# Reading a minibinder against D-alanyl carrier protein, residue by residue

Our target was the D-alanyl carrier protein from Bacilli: MNIQETVLNILEDITGTDEVVNNQDIQLFEEGLLDSLATVQLLVEIEGQLGIQVPVSDFDREVWGTPKQIIQQVEALQ

Our starting design was a helical minibinder of 85 residues: SNKRKRRKKRLALLLKAALKFYKAKGGKDIELAEEAFEILMKYIKADNGSEEALKYIKRAEKVLEEMRDKEFKEMIKKLIKMLLQ

Predicted structure:
Amino acid sequence: MNIQETVLNILEDITGTDEVVNNQDIQLFEEGLLDSLATVQLLVEIEGQLGIQVPVSDFDREVWGTPKQIIQQVEALQ
Amino acid sequence: SNKRKRRKKRLALLLKAALKFYKAKGGKDIELAEEAFEILMKYIKADNGSEEALKYIKRAEKVLEEMRDKEFKEMIKKLIKMLLQ
């Protein structure tokens, strides 16, 4: 399964907007598209759909703040 | 139903992950958070629509009243809303 495709679909579902698919540089926290609960939902869905366990301690808004960065971080954990 | 069982399982995983997230970020109300999440896990296990199960929600809400971490308190309130759907 394509990590990029899956992460973008999860983000679209969680945020309720396709802006996250159409602009992978969008600042998710600054734009109010993610918060703490949505972040936890994201990590749970990534593990459930991709089998990639993301340690919650690894999550950092500075390097996980855009769709592109999230995809890069998840790809690095495979 | 299978849909309801899958939803309960997903919510239990979400609660466990949320507590881990809060602890990893060094939250200032960790002991209260642990107490609240333990109570909410009991709600999930007991949730059969009974008034007995709803007592767990009231207990968790009382723990929330003592929390000083406003962002985390709001996170738990959202989780409670999801549990009651």

The site to keep in mind is a mostly helical stretch of the target. It has hydrophobic side chains in L37, V40, V44 and V56, polar ones in S36, T39 and Q41, and acidic ones in E45 and the loop residue D35.

Every structure and outcome here came from computation, and no affinity was measured. Each variant was made from the running best and compared with it, and all mutations were in the binder.

## 1. K3R

So, the K3R variant versus the running best: they were predicted to bind about the same. Arginine kept the positive charge near the beginning of binder helix 1. Neither the starting design nor this variant could be placed reliably on the target, so we had no contacts to interpret. The start remained the running best.

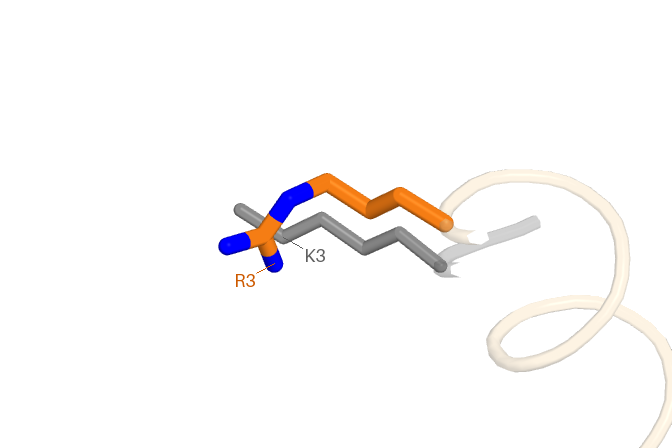
K3R, with no target residue near enough to draw; in the close-ups, the old side chain is gray, the new one orange and target residues blue. Here and below, any dashes link polar atoms that lie close in one sampled model; the description keeps to bonds found in a majority of the models.

## 2. K78V

K78V was expected to lower affinity for the target. It replaced a long, charged side chain in binder helix 4 with a short, branched one that is less at home in a helix. With the binder's placement still uncertain, the cause stayed open, and the mutation was dropped.

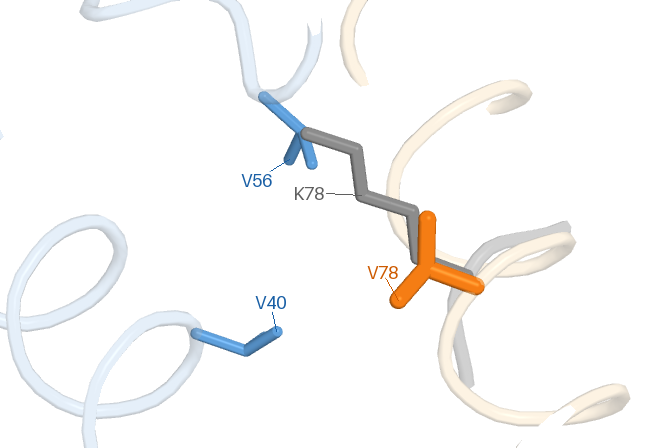
K78V near target V40 and V56, with the old binder superimposed on the new pose.

## 3. K25S

Consider K25S, which worsened predicted binding. Serine removed a charge and some helix-forming tendency from binder helix 1, but there was no dependable interface to connect either change to the result. K25 stayed.

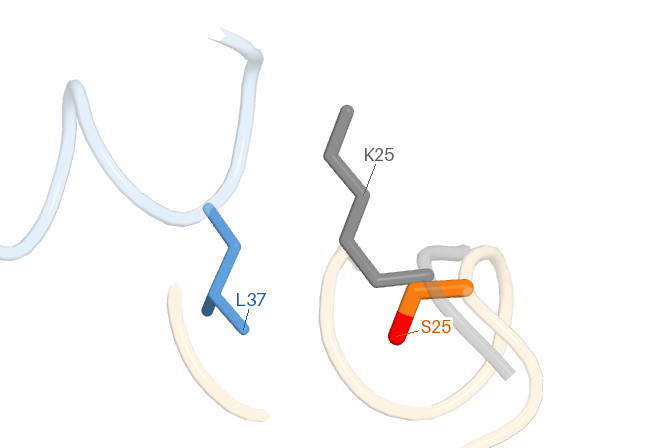
K25S near target L37, with the old binder superimposed on the new pose.

## 4. R10N+M82F

Against the running best, R10N+M82F was predicted to bind more weakly. Binder helix 1 lost a positive charge while helix 4 gained an aromatic ring. The pose remained unresolved, and we could not separate the effects of the mutations. Neither was kept.

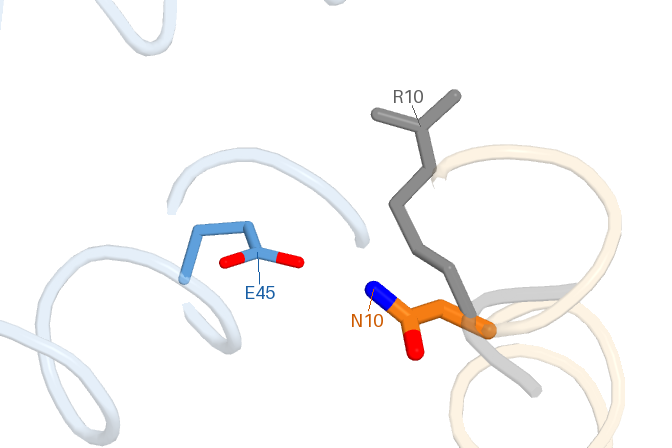
R10N near target E45, with the old binder superimposed on the new pose.

## 5. R10M+K78I

R10M+K78I was expected to reduce affinity. Both mutations traded a positive charge for a hydrophobic side chain, one in binder helix 1 and one in helix 4. That could be costly against an acidic target, though without a trustworthy pose this was only a guess. We stayed with the start.

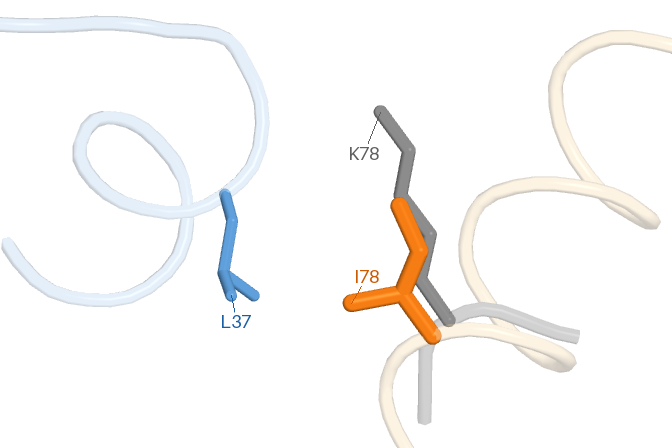
K78I near target L37, with the old binder superimposed on the new pose.

## 6. A17G+L79Y

Now take A17G+L79Y, which weakened binding in the model. It removed a methyl group from binder helix 1 and put a bulky, partly polar ring into helix 4. No reliable contacts emerged to tell us which mattered, and the pair was set aside.

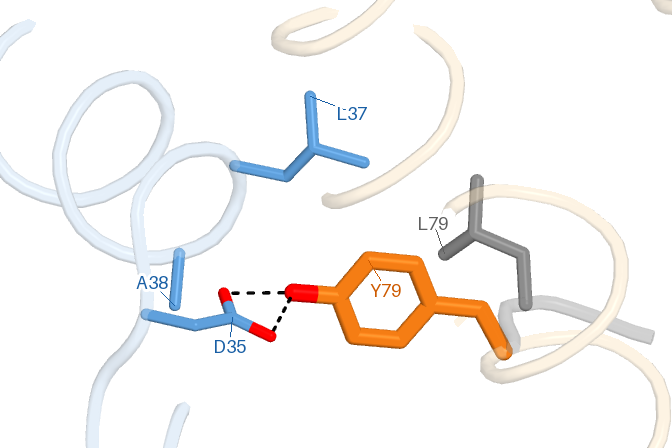
L79Y near target D35, L37 and A38, with the old binder superimposed on the new pose.

## 7. F21L

F21L versus the running best: the variant was predicted to bind less tightly. Leucine kept this position in binder helix 1 hydrophobic but gave up the broad, flat ring. The pose was too uncertain to identify any lost contact, and F21 stayed.

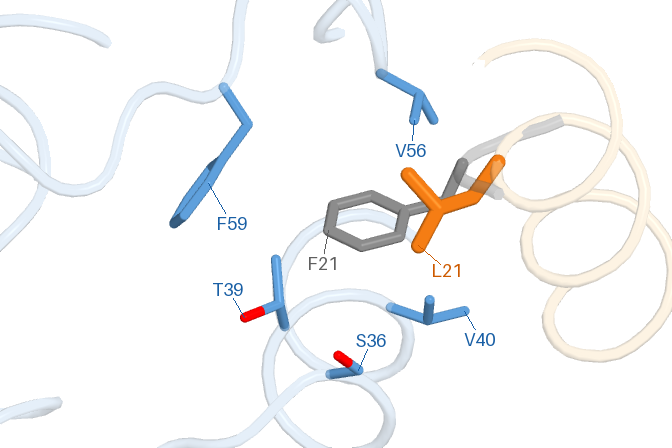
F21L beside target S36, T39, V40, V56 and F59.

## 8. L14T

L14T was expected to leave affinity roughly intact. Threonine made this spot in binder helix 1 smaller and more polar, yet neither side chain gave a well-defined complex. A tie between such uncertain models told us little, and the running best was unchanged.

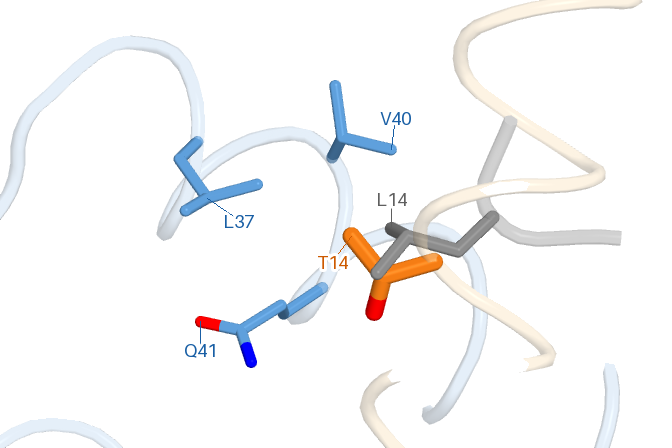
L14T beside target L37, V40 and Q41.

## 9. M75P

Consider M75P, which worsened predicted binding. Proline cannot donate a backbone hydrogen bond, so it may have distorted binder helix 4. That was an inference from chemistry, since neither design had a settled pose. The mutation was discarded.

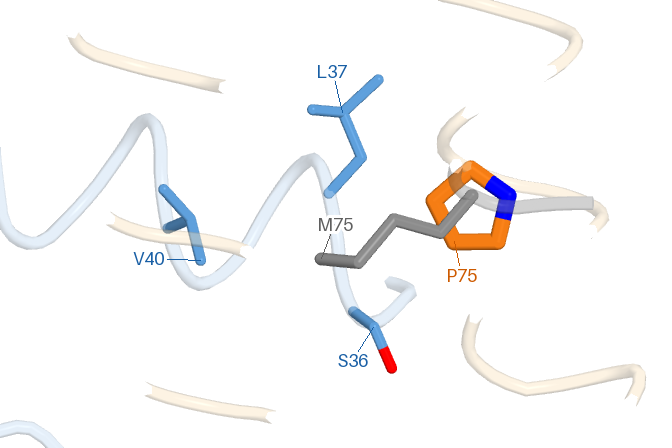
M75P beside target S36, L37 and V40.

## 10. M75S

So, M75S versus the running best: the variant was again the weaker in the prediction. Serine spared the backbone hydrogen bond but, like proline, gave up methionine's long hydrophobic reach. Perhaps that reach mattered, although we had no firm contacts to show it. M75 stayed.

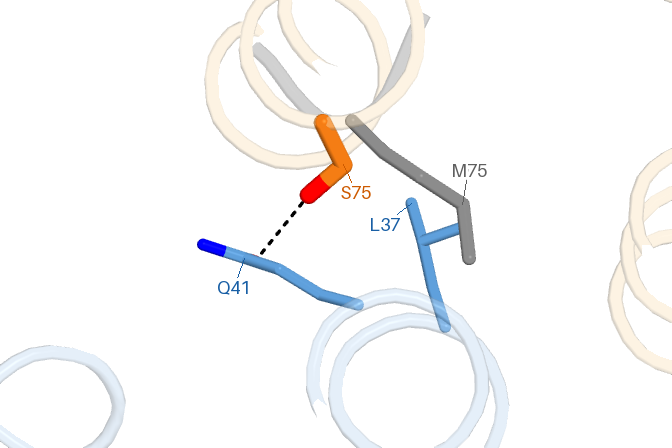
M75S near target L37 and Q41, with the old binder superimposed on the new pose.

## 11. F21V+M41K

F21V+M41K was expected to lower affinity. It shrank a hydrophobic side chain in binder helix 1 and introduced a charge into helix 2. The result echoed F21L, but M41K could equally have been responsible, and the placement remained unreliable. Neither mutation went forward.

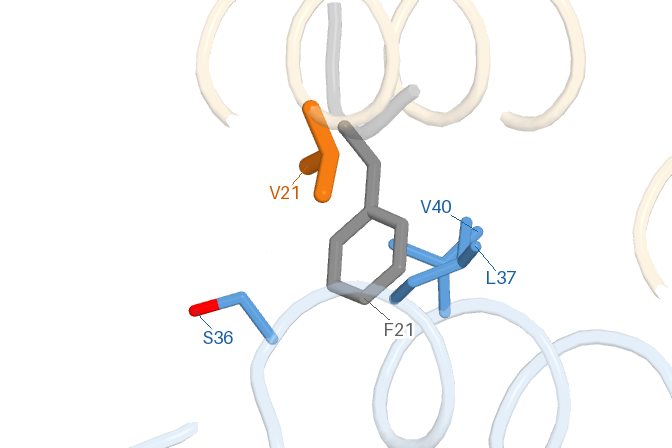
F21V near target S36, L37 and V40, with the old binder superimposed on the new pose.

## 12. L14Y

Consider L14Y, which greatly improved predicted binding. With leucine here, the binder had no settled place on the target. With tyrosine it did: binder Y14 lay against target Q41 and V44 and formed a hydrogen bond to target E45.

Why might tyrosine have suited this spot? Its ring can cover a hydrophobic patch while its hydroxyl reaches an acidic group at the edge. Leucine had no hydroxyl, and threonine's was presumably too close to the backbone. L14Y became the running best.

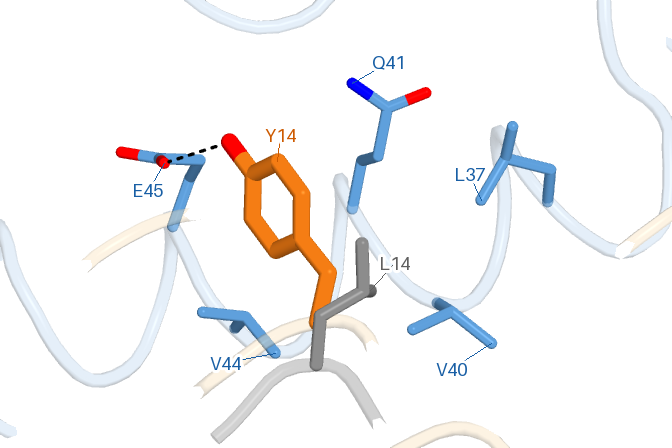
L14Y beside target L37, V40, Q41, V44 and E45.

## 13. M75F

Against the new running best, M75F was predicted to bind far more weakly. In binder helix 4, M75 had rested on target S36 and L37. F75 met target V40, Q41 and V44 instead, and the pose shifted. Binder Y14 lost its hydrogen bond to target E45, binder A18 left target V40, and binder K78 left target L37.

The rigid ring probably could not fit where flexible methionine had, so its new contacts came at the expense of the wider interface. We kept M75.

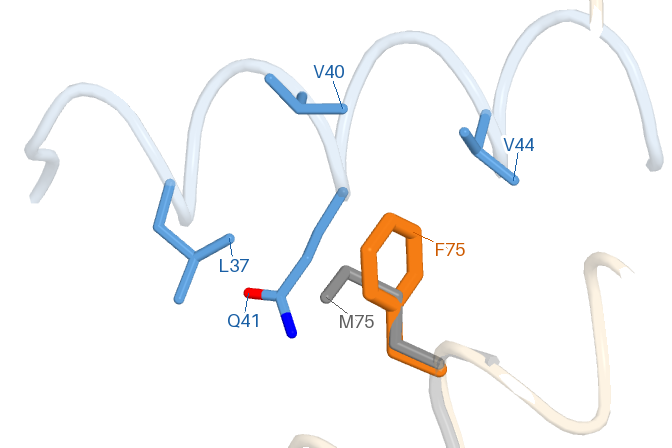
M75F near target L37, V40, Q41 and V44, with the old binder superimposed on the new pose.

## 14. M75R

M75R was expected to lower affinity sharply. Where methionine had touched target S36 and L37, arginine left the whole binder without a reliable placement. Arginine has length and flexibility, but its charge likely sat poorly against leucine. Together with proline, serine and phenylalanine, it suggested that this position needed to be long, pliable and nonpolar at once. The running best remained L14Y.

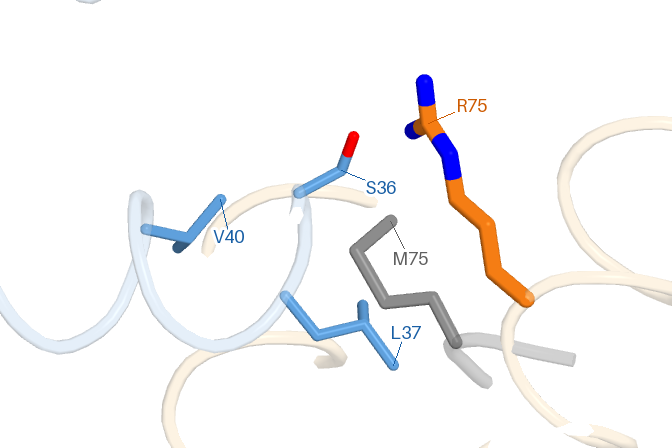
M75R beside target S36, L37 and V40.

## 15. F21Y+M82I

Now take F21Y+M82I, which made predicted binding much worse. Binder F21 had leaned on target V56, and Y21 touched target S36 and V40 as well. Binder M82 had grazed target L37 and Q41, while I82 grazed only L37.

Those contacts did not explain so large a loss. The added hydroxyl may have been awkward among the valines, or isoleucine may have fitted helix 4 poorly, but neither mutation was tested alone. Both were dropped.

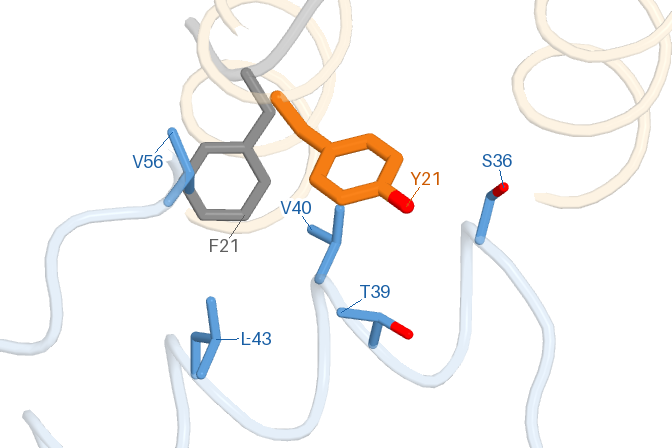
F21Y beside target S36, T39, V40, L43 and V56.

## 16. Y14I

So, Y14I versus the running best: the variant was predicted to bind far less tightly. Isoleucine still sat against target Q41 and V44, but the hydrogen bond to target E45 was gone. Hydrophobic contact alone therefore seemed insufficient, in keeping with the original leucine. The ring and hydroxyl left together, so we could not apportion the loss between them. Y14 stayed.

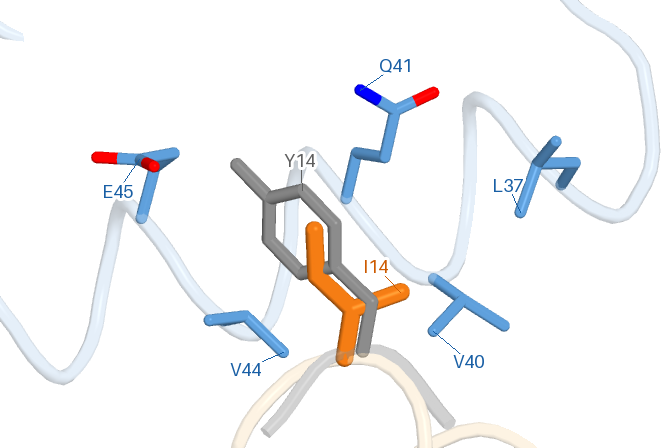
Y14I beside target L37, V40, Q41, V44 and E45.

## 17. A17G+Y22H

A17G+Y22H was expected to raise affinity. Both mutations were in binder helix 1. A17 had brushed target V40 and V44, whereas G17 brushed only V40. Position 22 made no consistent contact with the target as either tyrosine or histidine. Nearby, binder L13 gained contact with target V44, and binder A18 lost contact with target V40.

Removing the methyl may have let the helix settle differently. But A17G had also been part of an unfavorable pair on the starting design, and Y22H could have acted indirectly, so neither earned the credit alone. Both joined L14Y in the running best.

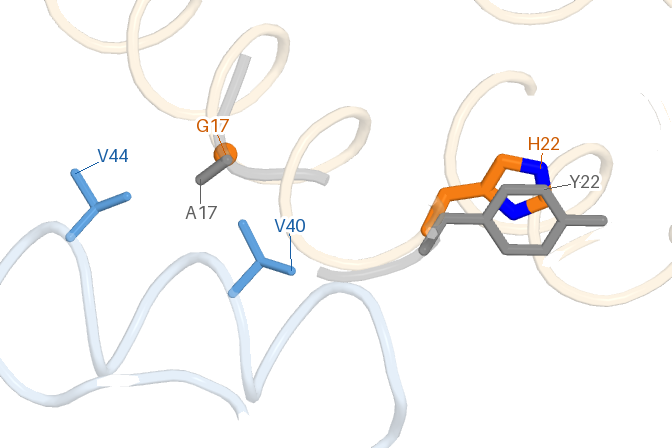
A17G+Y22H, with target V40 and V44.

## 18. Y14I+M82I

Consider Y14I+M82I, which worsened predicted binding. Binder Y14 had been lying against target Q41, V44 and E45, with its hydrogen bond to E45. I14 retained only Q41 and V44. Binder position 82 touched target L37 and Q41 lightly before and after, while binder K78 lost its contact with L37.

Given the result for Y14I alone, losing tyrosine was the likelier cause, though M82I may have contributed. The running best did not change.

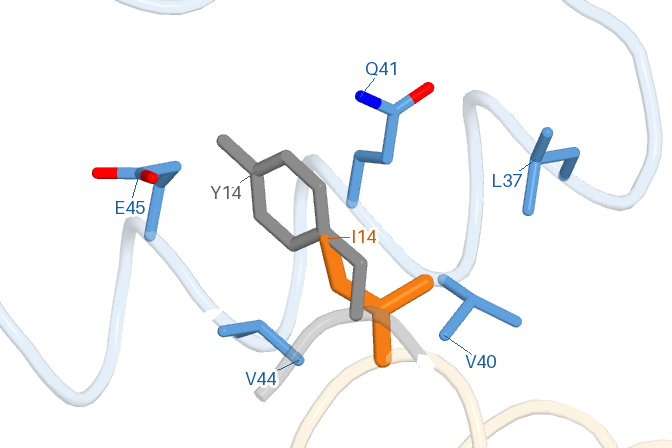
Y14I beside target L37, V40, Q41, V44 and E45.

## 19. Y14D+A24G

Y14D+A24G versus the running best: the variant was predicted to bind much more weakly. Binder Y14 had engaged target Q41, V44 and E45, and binder A24 had rested on target V56. After the mutations, the binder could no longer be placed with confidence.

Aspartate probably brought a repelling charge toward E45 while giving up the ring, and glycine removed the methyl that had met V56. Either or both could have done the damage, and neither was kept.

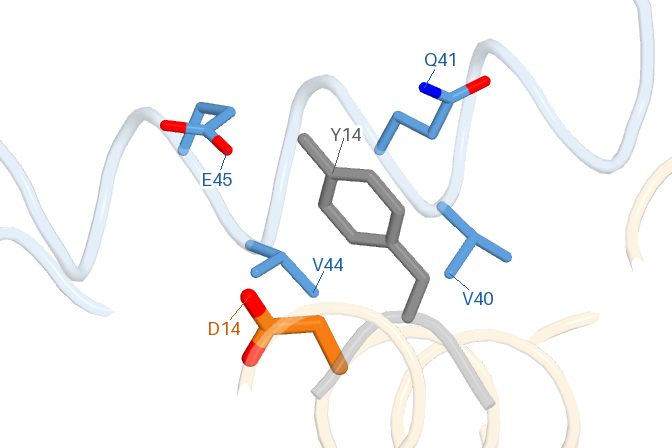
Y14D near target V40, Q41, V44 and E45, with the variant superimposed on the earlier design's pose.

## The final design and what the predictions favor

The best design overall was L14Y+A17G+Y22H: SNKRKRRKKRLALYLKGALKFHKAKGGKDIELAEEAFEILMKYIKADNGSEEALKYIKRAEKVLEEMRDKEFKEMIKKLIKMLLQ

It had a confidently modelled interface and was predicted to bind far better than the start.

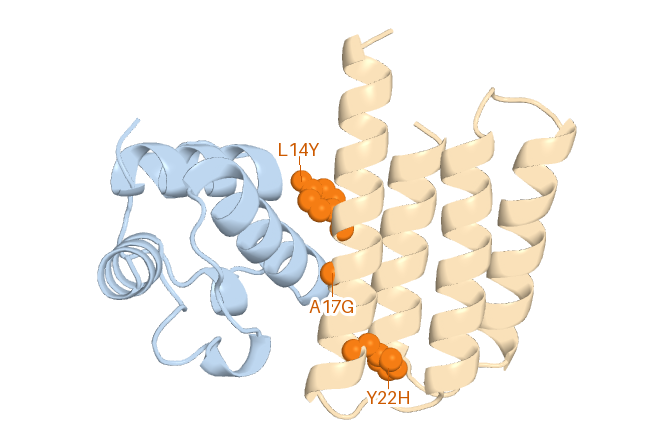
The final complex, with the target in pale blue, the binder in pale orange and side chains that differ from the start as orange spheres.

Binder helices 1 and 4 carried that interface. From helix 1, L13 met target V44, Y14 covered target Q41, V44 and E45, F21 lay across target S36, V40 and V56, and A24 touched V56. From helix 4, M75 rested on target S36 and L37, with K78 and L79 also against L37.

Polar contacts bordered this hydrophobic middle. At one end, target E45 took a hydrogen bond from binder Y14 and formed a salt bridge with binder R10. At the other, binder K78 formed a salt bridge with target D35, and binder E71 hydrogen-bonded to target S36.

So what did this target want? The predictions most clearly favored tyrosine at binder position 14, combining a ring with a hydrogen-bond donor, and flexible, nonpolar methionine at 75. With less direct evidence, they favored phenylalanine at 21, positive charges at 10 and 78, leucines at 13 and 79, and a small alanine at 24. G17 and H22 were supported only as a pair.

The predictions argued against aliphatic or short polar side chains at 14, especially an acidic one facing E45. At 75, they disfavored proline, a short polar side chain, a rigid ring or a positive charge. Above all, they favored covering the target's hydrophobic patch while keeping partners within reach of its acidic edges.